# Mutating a nanobody against an HMA domain-containing protein

The target is an HMA domain-containing protein from the Bacteroidota/Chlorobiota group, possibly a single domain of it.

Target sequence: MDVLVFKTNVKSKNALRDIQLQLSQIPDILKWNLDLADCDKVLRIETISLSAQKIIDILHTLGFQCEEL

Starting nanobody (VHH): QVQLQESGGGLEQAGDSLRLSCAASGLIDDNTIYGWFRQAPGKEREFVAYIFVGSGYTYYTNSVKGRFTISRDNAKNTVYLQMNSLKPEDTAVYYCARLDRSLTEGGRELNIYWGQGTQVTVSS

Here is the predicted structure of the unmutated complex.
Amino acid sequence: MDVLVFKTNVKSKNALRDIQLQLSQIPDILKWNLDLADCDKVLRIETISLSAQKIIDILHTLGFQCEEL
Amino acid sequence: QVQLQESGGGLEQAGDSLRLSCAASGLIDDNTIYGWFRQAPGKEREFVAYIFVGSGYTYYTNSVKGRFTISRDNAKNTVYLQMNSLKPEDTAVYYCARLDRSLTEGGRELNIYWGQGTQVTVSS
Repeated sequence: MDVLVFKTNVKSKNALRDIQLQLSQIPDILKWNLDLADCDKVLRIETISLSAQKIIDILHTLGFQCEEL
Repeated sequence: QVQLQESGGGLEQAGDSLRLSCAASGLIDDNTIYGWFRQAPGKEREFVAYIFVGSGYTYYTNSVKGRFTISRDNAKNTVYLQMNSLKPEDTAVYYCARLDRSLTEGGRELNIYWGQGTQVTVSS
């Protein structure tokens, strides 16, 4: 089990909904959250074996910045 | 209500095999995950294996890969852990777990339901 943490520029509930739809399709993700009140919009993911690059690619495809912390 | 009851634990010799069973109840869906965890004396509870109800996909911790197999009987909602080539390091209380993943406004949450545990002891 791994914890992945990213800084993002996700700023709205609509953007979060789009991320939710993509992440829901990945069975390896056990738990995740993004706090819109946080200044860095940190995305935290608990996963079995997913690579950080997979998450970065998803956010980039949706039009967001994503940097592993 | 989710209920989990493990059975099949016991005392084995190194190199032997043992099959654990977990009788599960409660409504399931494609987001449900069943798993086995174990806890040796003085250590934290550790992940052993997962099986995903929706896809049937399985995952194993490295130390058991190739020796242990998780499976599920779809009709009986029973989860199994076949443990082959047992080692003394496999000695632990084995817990069946159900992991329910649910959507929240800010992400996905995980609720874990635990069984009571079954002791597996492997002597050299």

Numbering runs sequentially along each chain, with no antibody scheme. Every structure and binding effect here is inferred by computation, and none has been measured.

The site spans a target helix (Lys13, Gln20), a strand (Leu30 to Leu34) and loops (Pro27 to Ile29, Ile48). In the starting model, the binder's CDR3 meets the helix and hydrogen-bonds to the backbone of the strand and the preceding loop, while aromatic residues of CDR2 cover target Pro27 and Ile48. Each variant is made from the incumbent, the best design so far.

## 1. Phe52 to Leu, Glu109 to Tyr

Phe52 to Leu in CDR2, with Glu109 to Tyr in CDR3, is predicted to be damaging. In the starting design, Phe52 rests against target Pro27 and Ile48, and Glu109 forms a salt bridge with target Lys31. Neutral tyrosine cannot keep that charge pairing, but the variant has no reliable pose and neither mutation can be singled out. The starting design remains the incumbent.

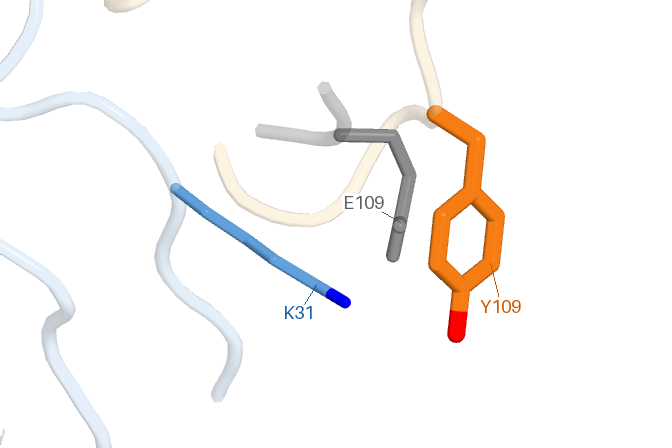
Glu109 to Tyr near target Lys31, overlaid on the earlier pose, with the old side chain gray, the new one orange and the target blue. Dashes in these pictures mark polar contacts in a single prediction; some don't hold up in repeat predictions, and the text doesn't count them.

## 2. Gly106 to Leu

Gly106 to Leu in CDR3 is predicted to be tolerated, with no gain, and the incumbent stays. The backbone hydrogen bond to target Leu34 survives, and leucine adds contact with target Lys13 and Leu16. There seems to be room for a side chain here, but little reward for covering this part of the helix.

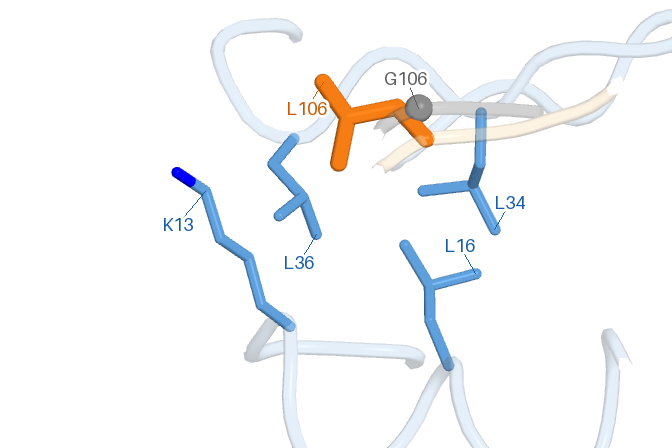
Gly106 to Leu, with target Lys13, Leu16, Leu34 and Leu36.

## 3. Arg108 to Gln

With Arg108 to Gln in CDR3, predicted affinity is far higher, and the variant becomes the incumbent. Arginine lies across target Leu30, Lys31 and Trp32 and hydrogen-bonds to the Ile29 backbone. Glutamine keeps that bond, along with the packing and backbone pairing at Trp32. It gives up the other packing and adds a hydrogen bond to the target's Leu30 backbone.

A shorter amide, able to both donate and accept hydrogen bonds, probably fits this stretch of main chain better. Removing a positive charge beside target Lys31 may also help.

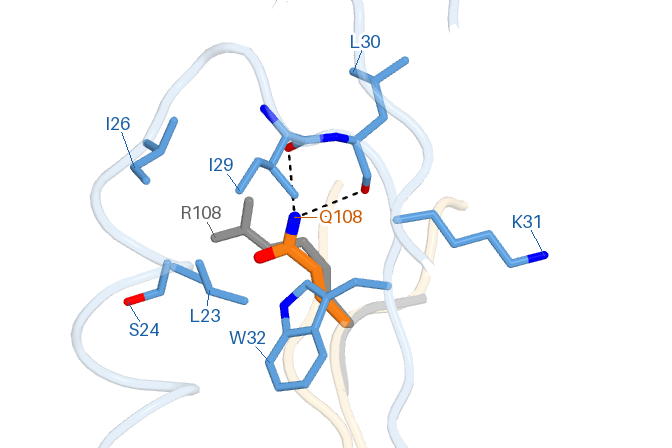
Arg108 to Gln, with target Ile29, Leu30, Lys31 and Trp32.

## 4. Gly107 to Trp

Gly107 to Trp in CDR3 comes out far behind in the prediction and is dropped. The glycine backbone hydrogen-bonds to target Gln20, whereas the variant cannot be placed with confidence. A plausible reading is that the loop runs too close to the target for an indole ring, or needs a backbone shape that favors glycine.

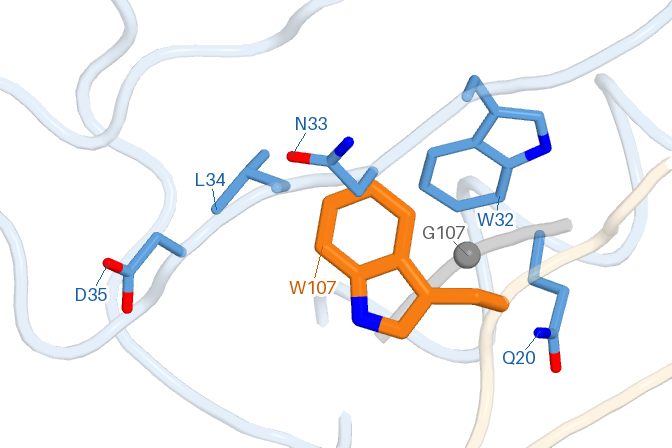
Gly107 to Trp overlaid on the earlier pose, with target Gln20 and Trp32 to Asp35.

## 5. Leu103 to Gly

Leu103 to Gly in CDR3 scores level with the incumbent, which is retained. Leucine leans on target Gln20, and glycine hardly reaches it. This contact between a hydrophobic side chain and a polar helix residue appears to contribute little.

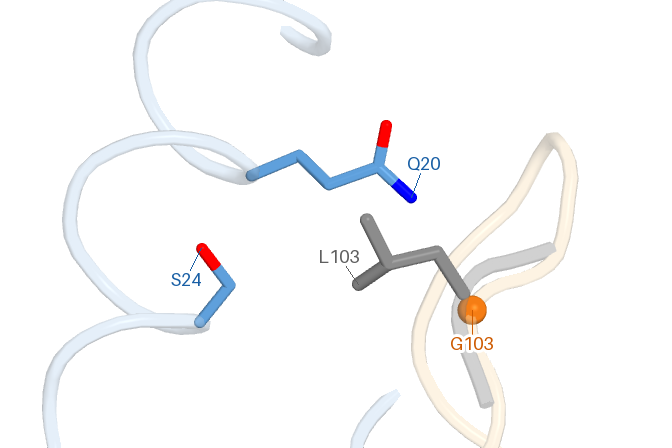
Leu103 to Gly, with target Gln20 and Ser24.

## 6. Phe52 to Ser, Gln108 to Arg

Combining Phe52 to Ser with Gln108 to Arg is predicted to be severely damaging, so the incumbent stands. No dependable pose shows what becomes of the contacts of Phe52 with target Pro27 and Ile48, or of Gln108 with the strand. Undoing variant 3 could account for the loss, which leaves the effect of serine unresolved by this pair.

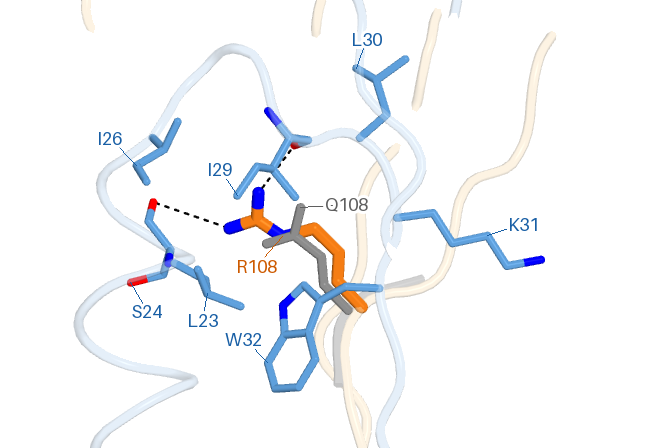
Gln108 to Arg, with target Ile29 to Trp32.

## 7. Gly106 to Asp, Leu110 to Ile

Gly106 to Asp and Leu110 to Ile, both in CDR3, leave predicted affinity about the same and are not kept. Asp106 preserves the backbone bond to target Leu34. Ile110 touches target Leu30, as leucine does in the incumbent, and also reaches Lys31. Binder Arg101 gains a bond to the backbone of target Ile26. The added contacts bring no evident net benefit.

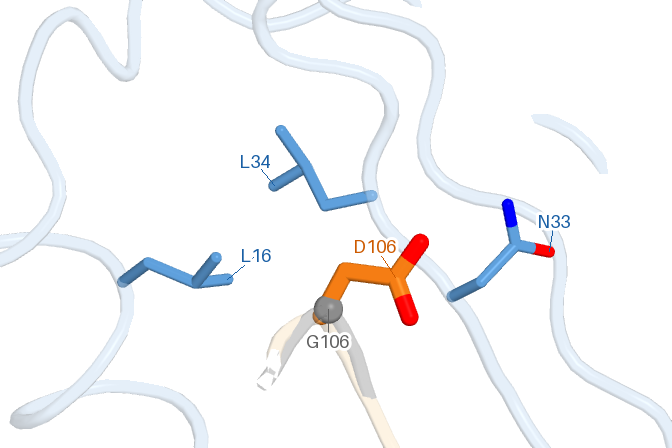
Gly106 to Asp, with target Leu16, Asn33 and Leu34.

## 8. Tyr59 to Asn, Gly107 to Asp

Tyr59 to Asn in CDR2, together with Gly107 to Asp, scores below the incumbent and is set aside. Position 59 trades packing against target Ile48 and Ser49 for hydrogen bonds to Asp28 and Ser49. Binder Tyr50 also bonds to target Asp28 and leaves Leu30.

Asp107 only grazes target Gln20, Trp32 and Asn33. The backbone bonds from binder positions 104 and 107 to target Gln20 disappear, and Gly106 makes one instead. A disturbed fit against the helix may explain the loss, though the CDR2 change could contribute.

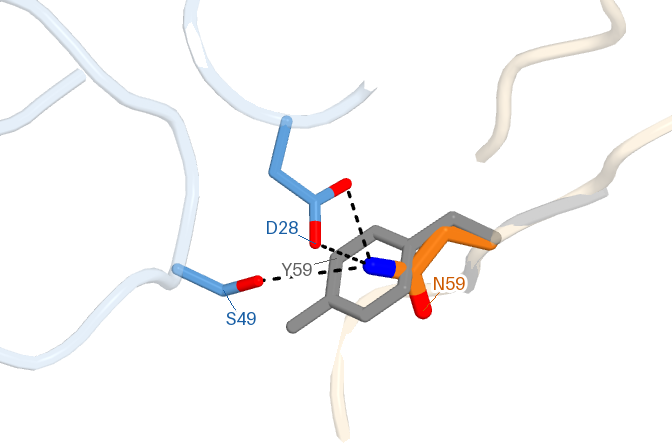
Tyr59 to Asn, with the old binder overlaid on the new pose beside target Asp28 and Ser49.

## 9. Gly107 to Met, Gln108 to Ile

Predicted affinity is far lower for Gly107 to Met with Gln108 to Ile, and the incumbent is unchanged. No trustworthy pose emerges. Isoleucine lacks the amide that bonds to the backbone of target Ile29 and Leu30, and methionine adds bulk where glycine approaches target Gln20. Either or both could be responsible.

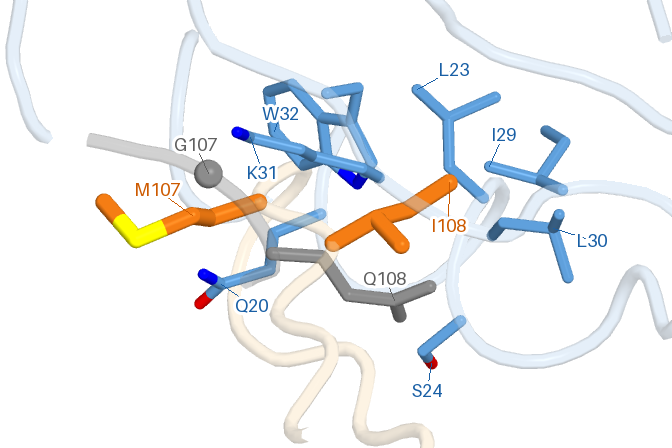
Gly107 to Met and Gln108 to Ile overlaid on the earlier pose, with target Gln20 and Ile29 to Trp32.

## 10. Phe52 to Ser

Phe52 to Ser alone is predicted to be advantageous and joins Gln108 in the new incumbent. Serine stays against target Pro27 but loses the ring's contact with Ile48. Elsewhere in the binder, Ile33 of CDR1 now meets target Pro27, Arg101 bonds to the backbone of target Ile26, and Tyr50 parts from target Leu30.

The small side chain may let its neighbors settle around the target's Pro27 loop. The result also points to Arg108 as the likely liability in variant 6, where a useful mutation was masked by its partner.

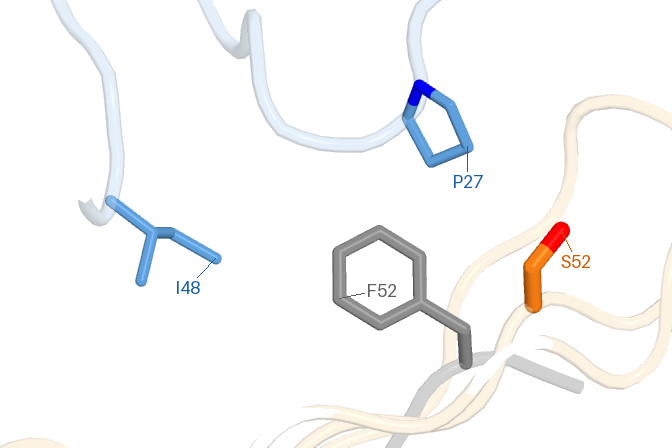
Phe52 to Ser, with target Pro27 and Ile48.

## 11. Gly106 to Gln

Gly106 to Gln comes out about even in the prediction and is not carried forward. Glutamine maintains the backbone pairing with target Leu34, touches Leu16 and hydrogen-bonds to the Leu36 backbone. As with leucine and aspartate, the main-chain bond persists and the choice of side chain seems to matter little.

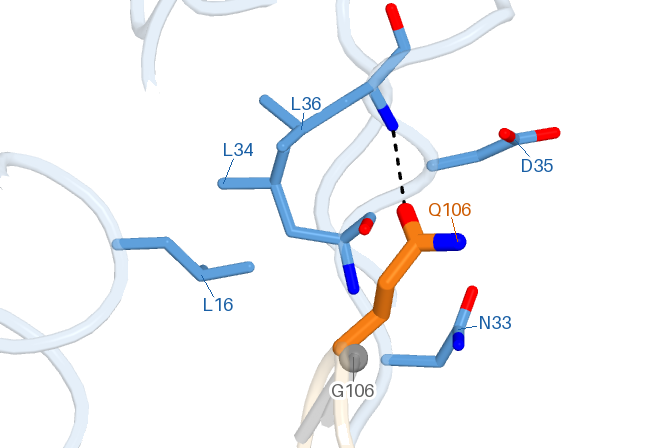
Gly106 to Gln, with target Leu16 and Asn33 to Leu36.

## 12. Arg101 to His

Arg101 to His in CDR3 scores far below the incumbent, so arginine stays. Arginine hydrogen-bonds to the backbone of target Ile26 and Ile29 while lying against Leu30. Histidine retains the Ile29 and Leu30 contacts but loses Ile26.

That bond alone hardly explains so large a drop, since it appears in variant 7 without a gain. Arginine's reach and positive charge may suit the carbonyls of this loop as a group.

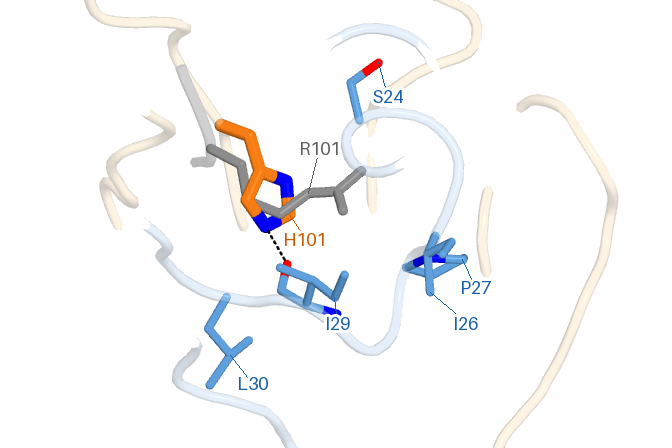
Arg101 to His, with target Ile26, Pro27, Ile29 and Leu30.

## 13. Leu99 to Phe, Leu103 to Pro

Leu99 to Phe with Leu103 to Pro, both in CDR3, comes out ahead in the prediction, and both enter the incumbent. Leu99 scarcely reaches target Leu30, whereas the larger phenylalanine sits against it. Pro103 gives up most of the contact with target Gln20, and binder Tyr59 loses a hydrogen bond to target Ser49.

Better hydrophobic cover of target Leu30 is one possible cause, and stiffening of the loop by proline is another. This variant does not separate them.

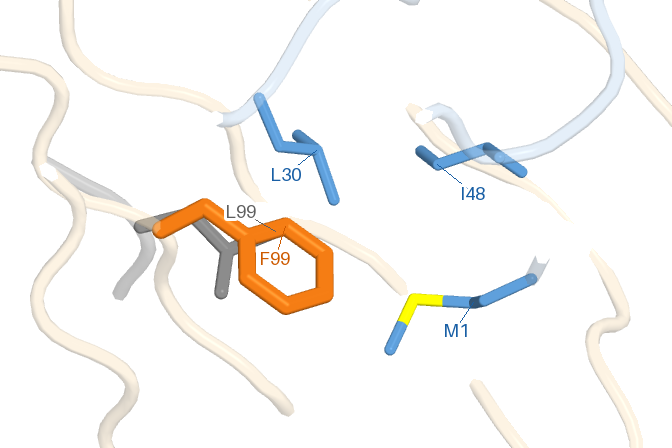
Leu99 to Phe, with target Met1, Leu30 and Ile48.

## 14. Arg101 to Trp, Gly107 to Gln

Arg101 to Trp plus Gly107 to Gln is predicted to be highly damaging and is discarded. Its placement on the target is uncertain. Tryptophan is unlikely to reproduce arginine's bonds to target Ile26 and Ile29, and glutamine may crowd the approach to target Gln20. Both binder positions have already been sensitive to single mutations, so neither takes sole blame.

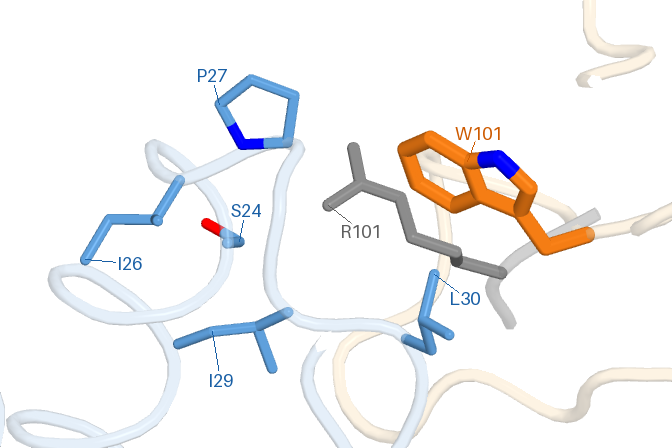
Arg101 to Trp, with target Ser24, Ile26, Pro27, Ile29 and Leu30.

## 15. Tyr57 to Arg, Gln108 to Arg

With Tyr57 to Arg in CDR2 and Gln108 to Arg, predicted affinity is much lower, and the incumbent holds. Position 57 exchanges contact with target Pro27 for a salt bridge to Asp28. Arg108 again lies along target Lys31 and lacks the bond to the Leu30 backbone.

Binder Ile33 and Tyr50 also lose their packing around the target's Pro27 loop, while Tyr59 gains contact with target Ile48 and Arg101 bonds to the backbone of target Pro27. Whatever the salt bridge contributes, it does not rescue the pair.

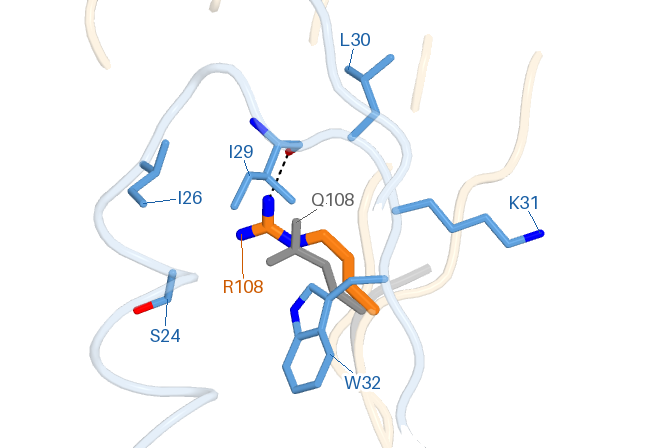
Gln108 to Arg, with target Ser24, Ile26 and Ile29 to Trp32.

## 16. Gln108 to Arg

Gln108 to Arg by itself falls far behind in the prediction, and glutamine is retained. Arginine regains packing against target Leu30 and Lys31 but forfeits the Leu30 backbone bond. Binder Arg101 shifts a hydrogen bond from target Ile26 to Pro27. This mirrors variant 3 in a different background and suggests that the polar fit at position 108 matters more than broader packing.

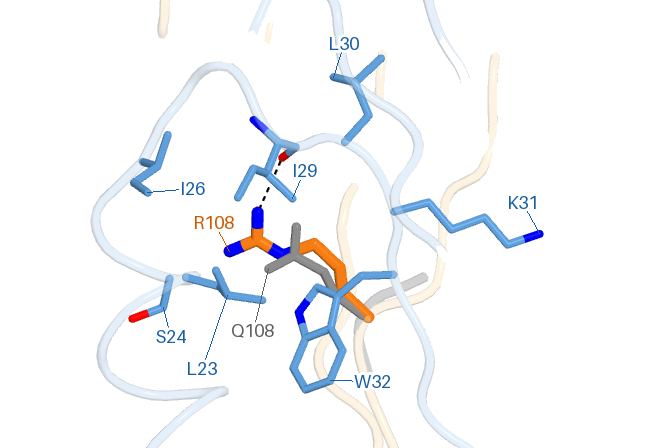
Gln108 to Arg, with target Leu23, Ser24, Ile26 and Ile29 to Trp32.

## 17. Arg101 to Leu, Thr104 to Asn

Arg101 to Leu with Thr104 to Asn, both in CDR3, scores far below the incumbent and is not adopted. The model finds no convincing pose. Leucine's side chain cannot hydrogen-bond to target Ile26 or Ile29, whereas Thr104 bonds to target Gln20 through its backbone, as asparagine could in principle. Losing arginine is the likelier cause, but it is not isolated here.

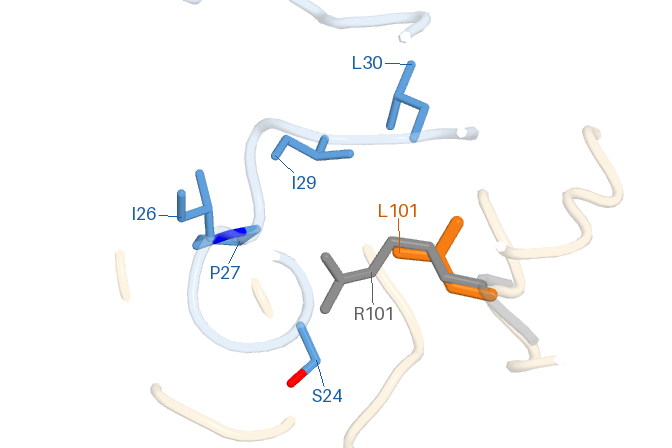
Arg101 to Leu, with target Ile26, Pro27, Ile29 and Leu30.

## The resulting design

Variant 13 is the best overall, with predicted affinity far higher than the start. It carries Phe52 to Ser, Leu99 to Phe, Leu103 to Pro and Arg108 to Gln, and its interface is modelled with confidence.

Final sequence: QVQLQESGGGLEQAGDSLRLSCAASGLIDDNTIYGWFRQAPGKEREFVAYISVGSGYTYYTNSVKGRFTISRDNAKNTVYLQMNSLKPEDTAVYYCARFDRSPTEGGQELNIYWGQGTQVTVSS

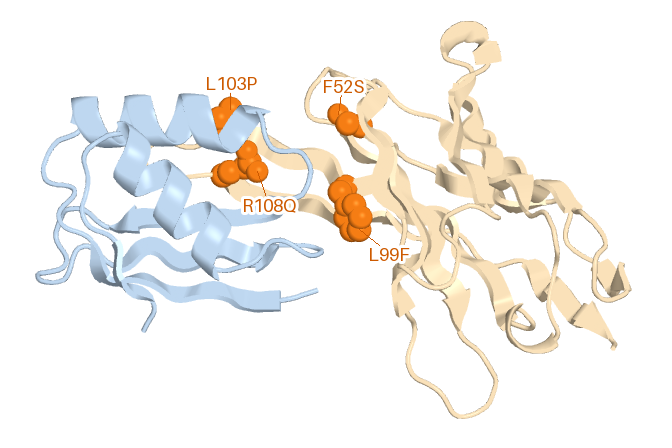
The whole final complex, with the target pale blue, the binder pale orange and side chains that differ from the start as orange spheres.

## What this target wants from a binder

The predictions favor a CDR3 that hydrogen-bonds to the target's backbone from Ile26 to Leu34. The clearest preferences are a neutral amide, glutamine, at binder position 108 and a long, charged donor, arginine, at 101. Glycine is favored at 107, beside target Gln20: every variant replacing it falls behind, although only tryptophan is tested alone.

Around target Pro27, the predictions prefer small serine to phenylalanine at binder position 52, with Ile33, Tyr50 and Tyr57 supplying the surrounding packing. Binder Phe99, against target Leu30, and Pro103 are favored as a pair. The salt bridge from Glu109 to target Lys31 remains, though its own value is untested.

The changes to avoid, as modelled, are arginine at binder position 108, replacement of Arg101 and bulk at 107. Position 106 accepts varied side chains, but the extra contacts there bring no predicted gain.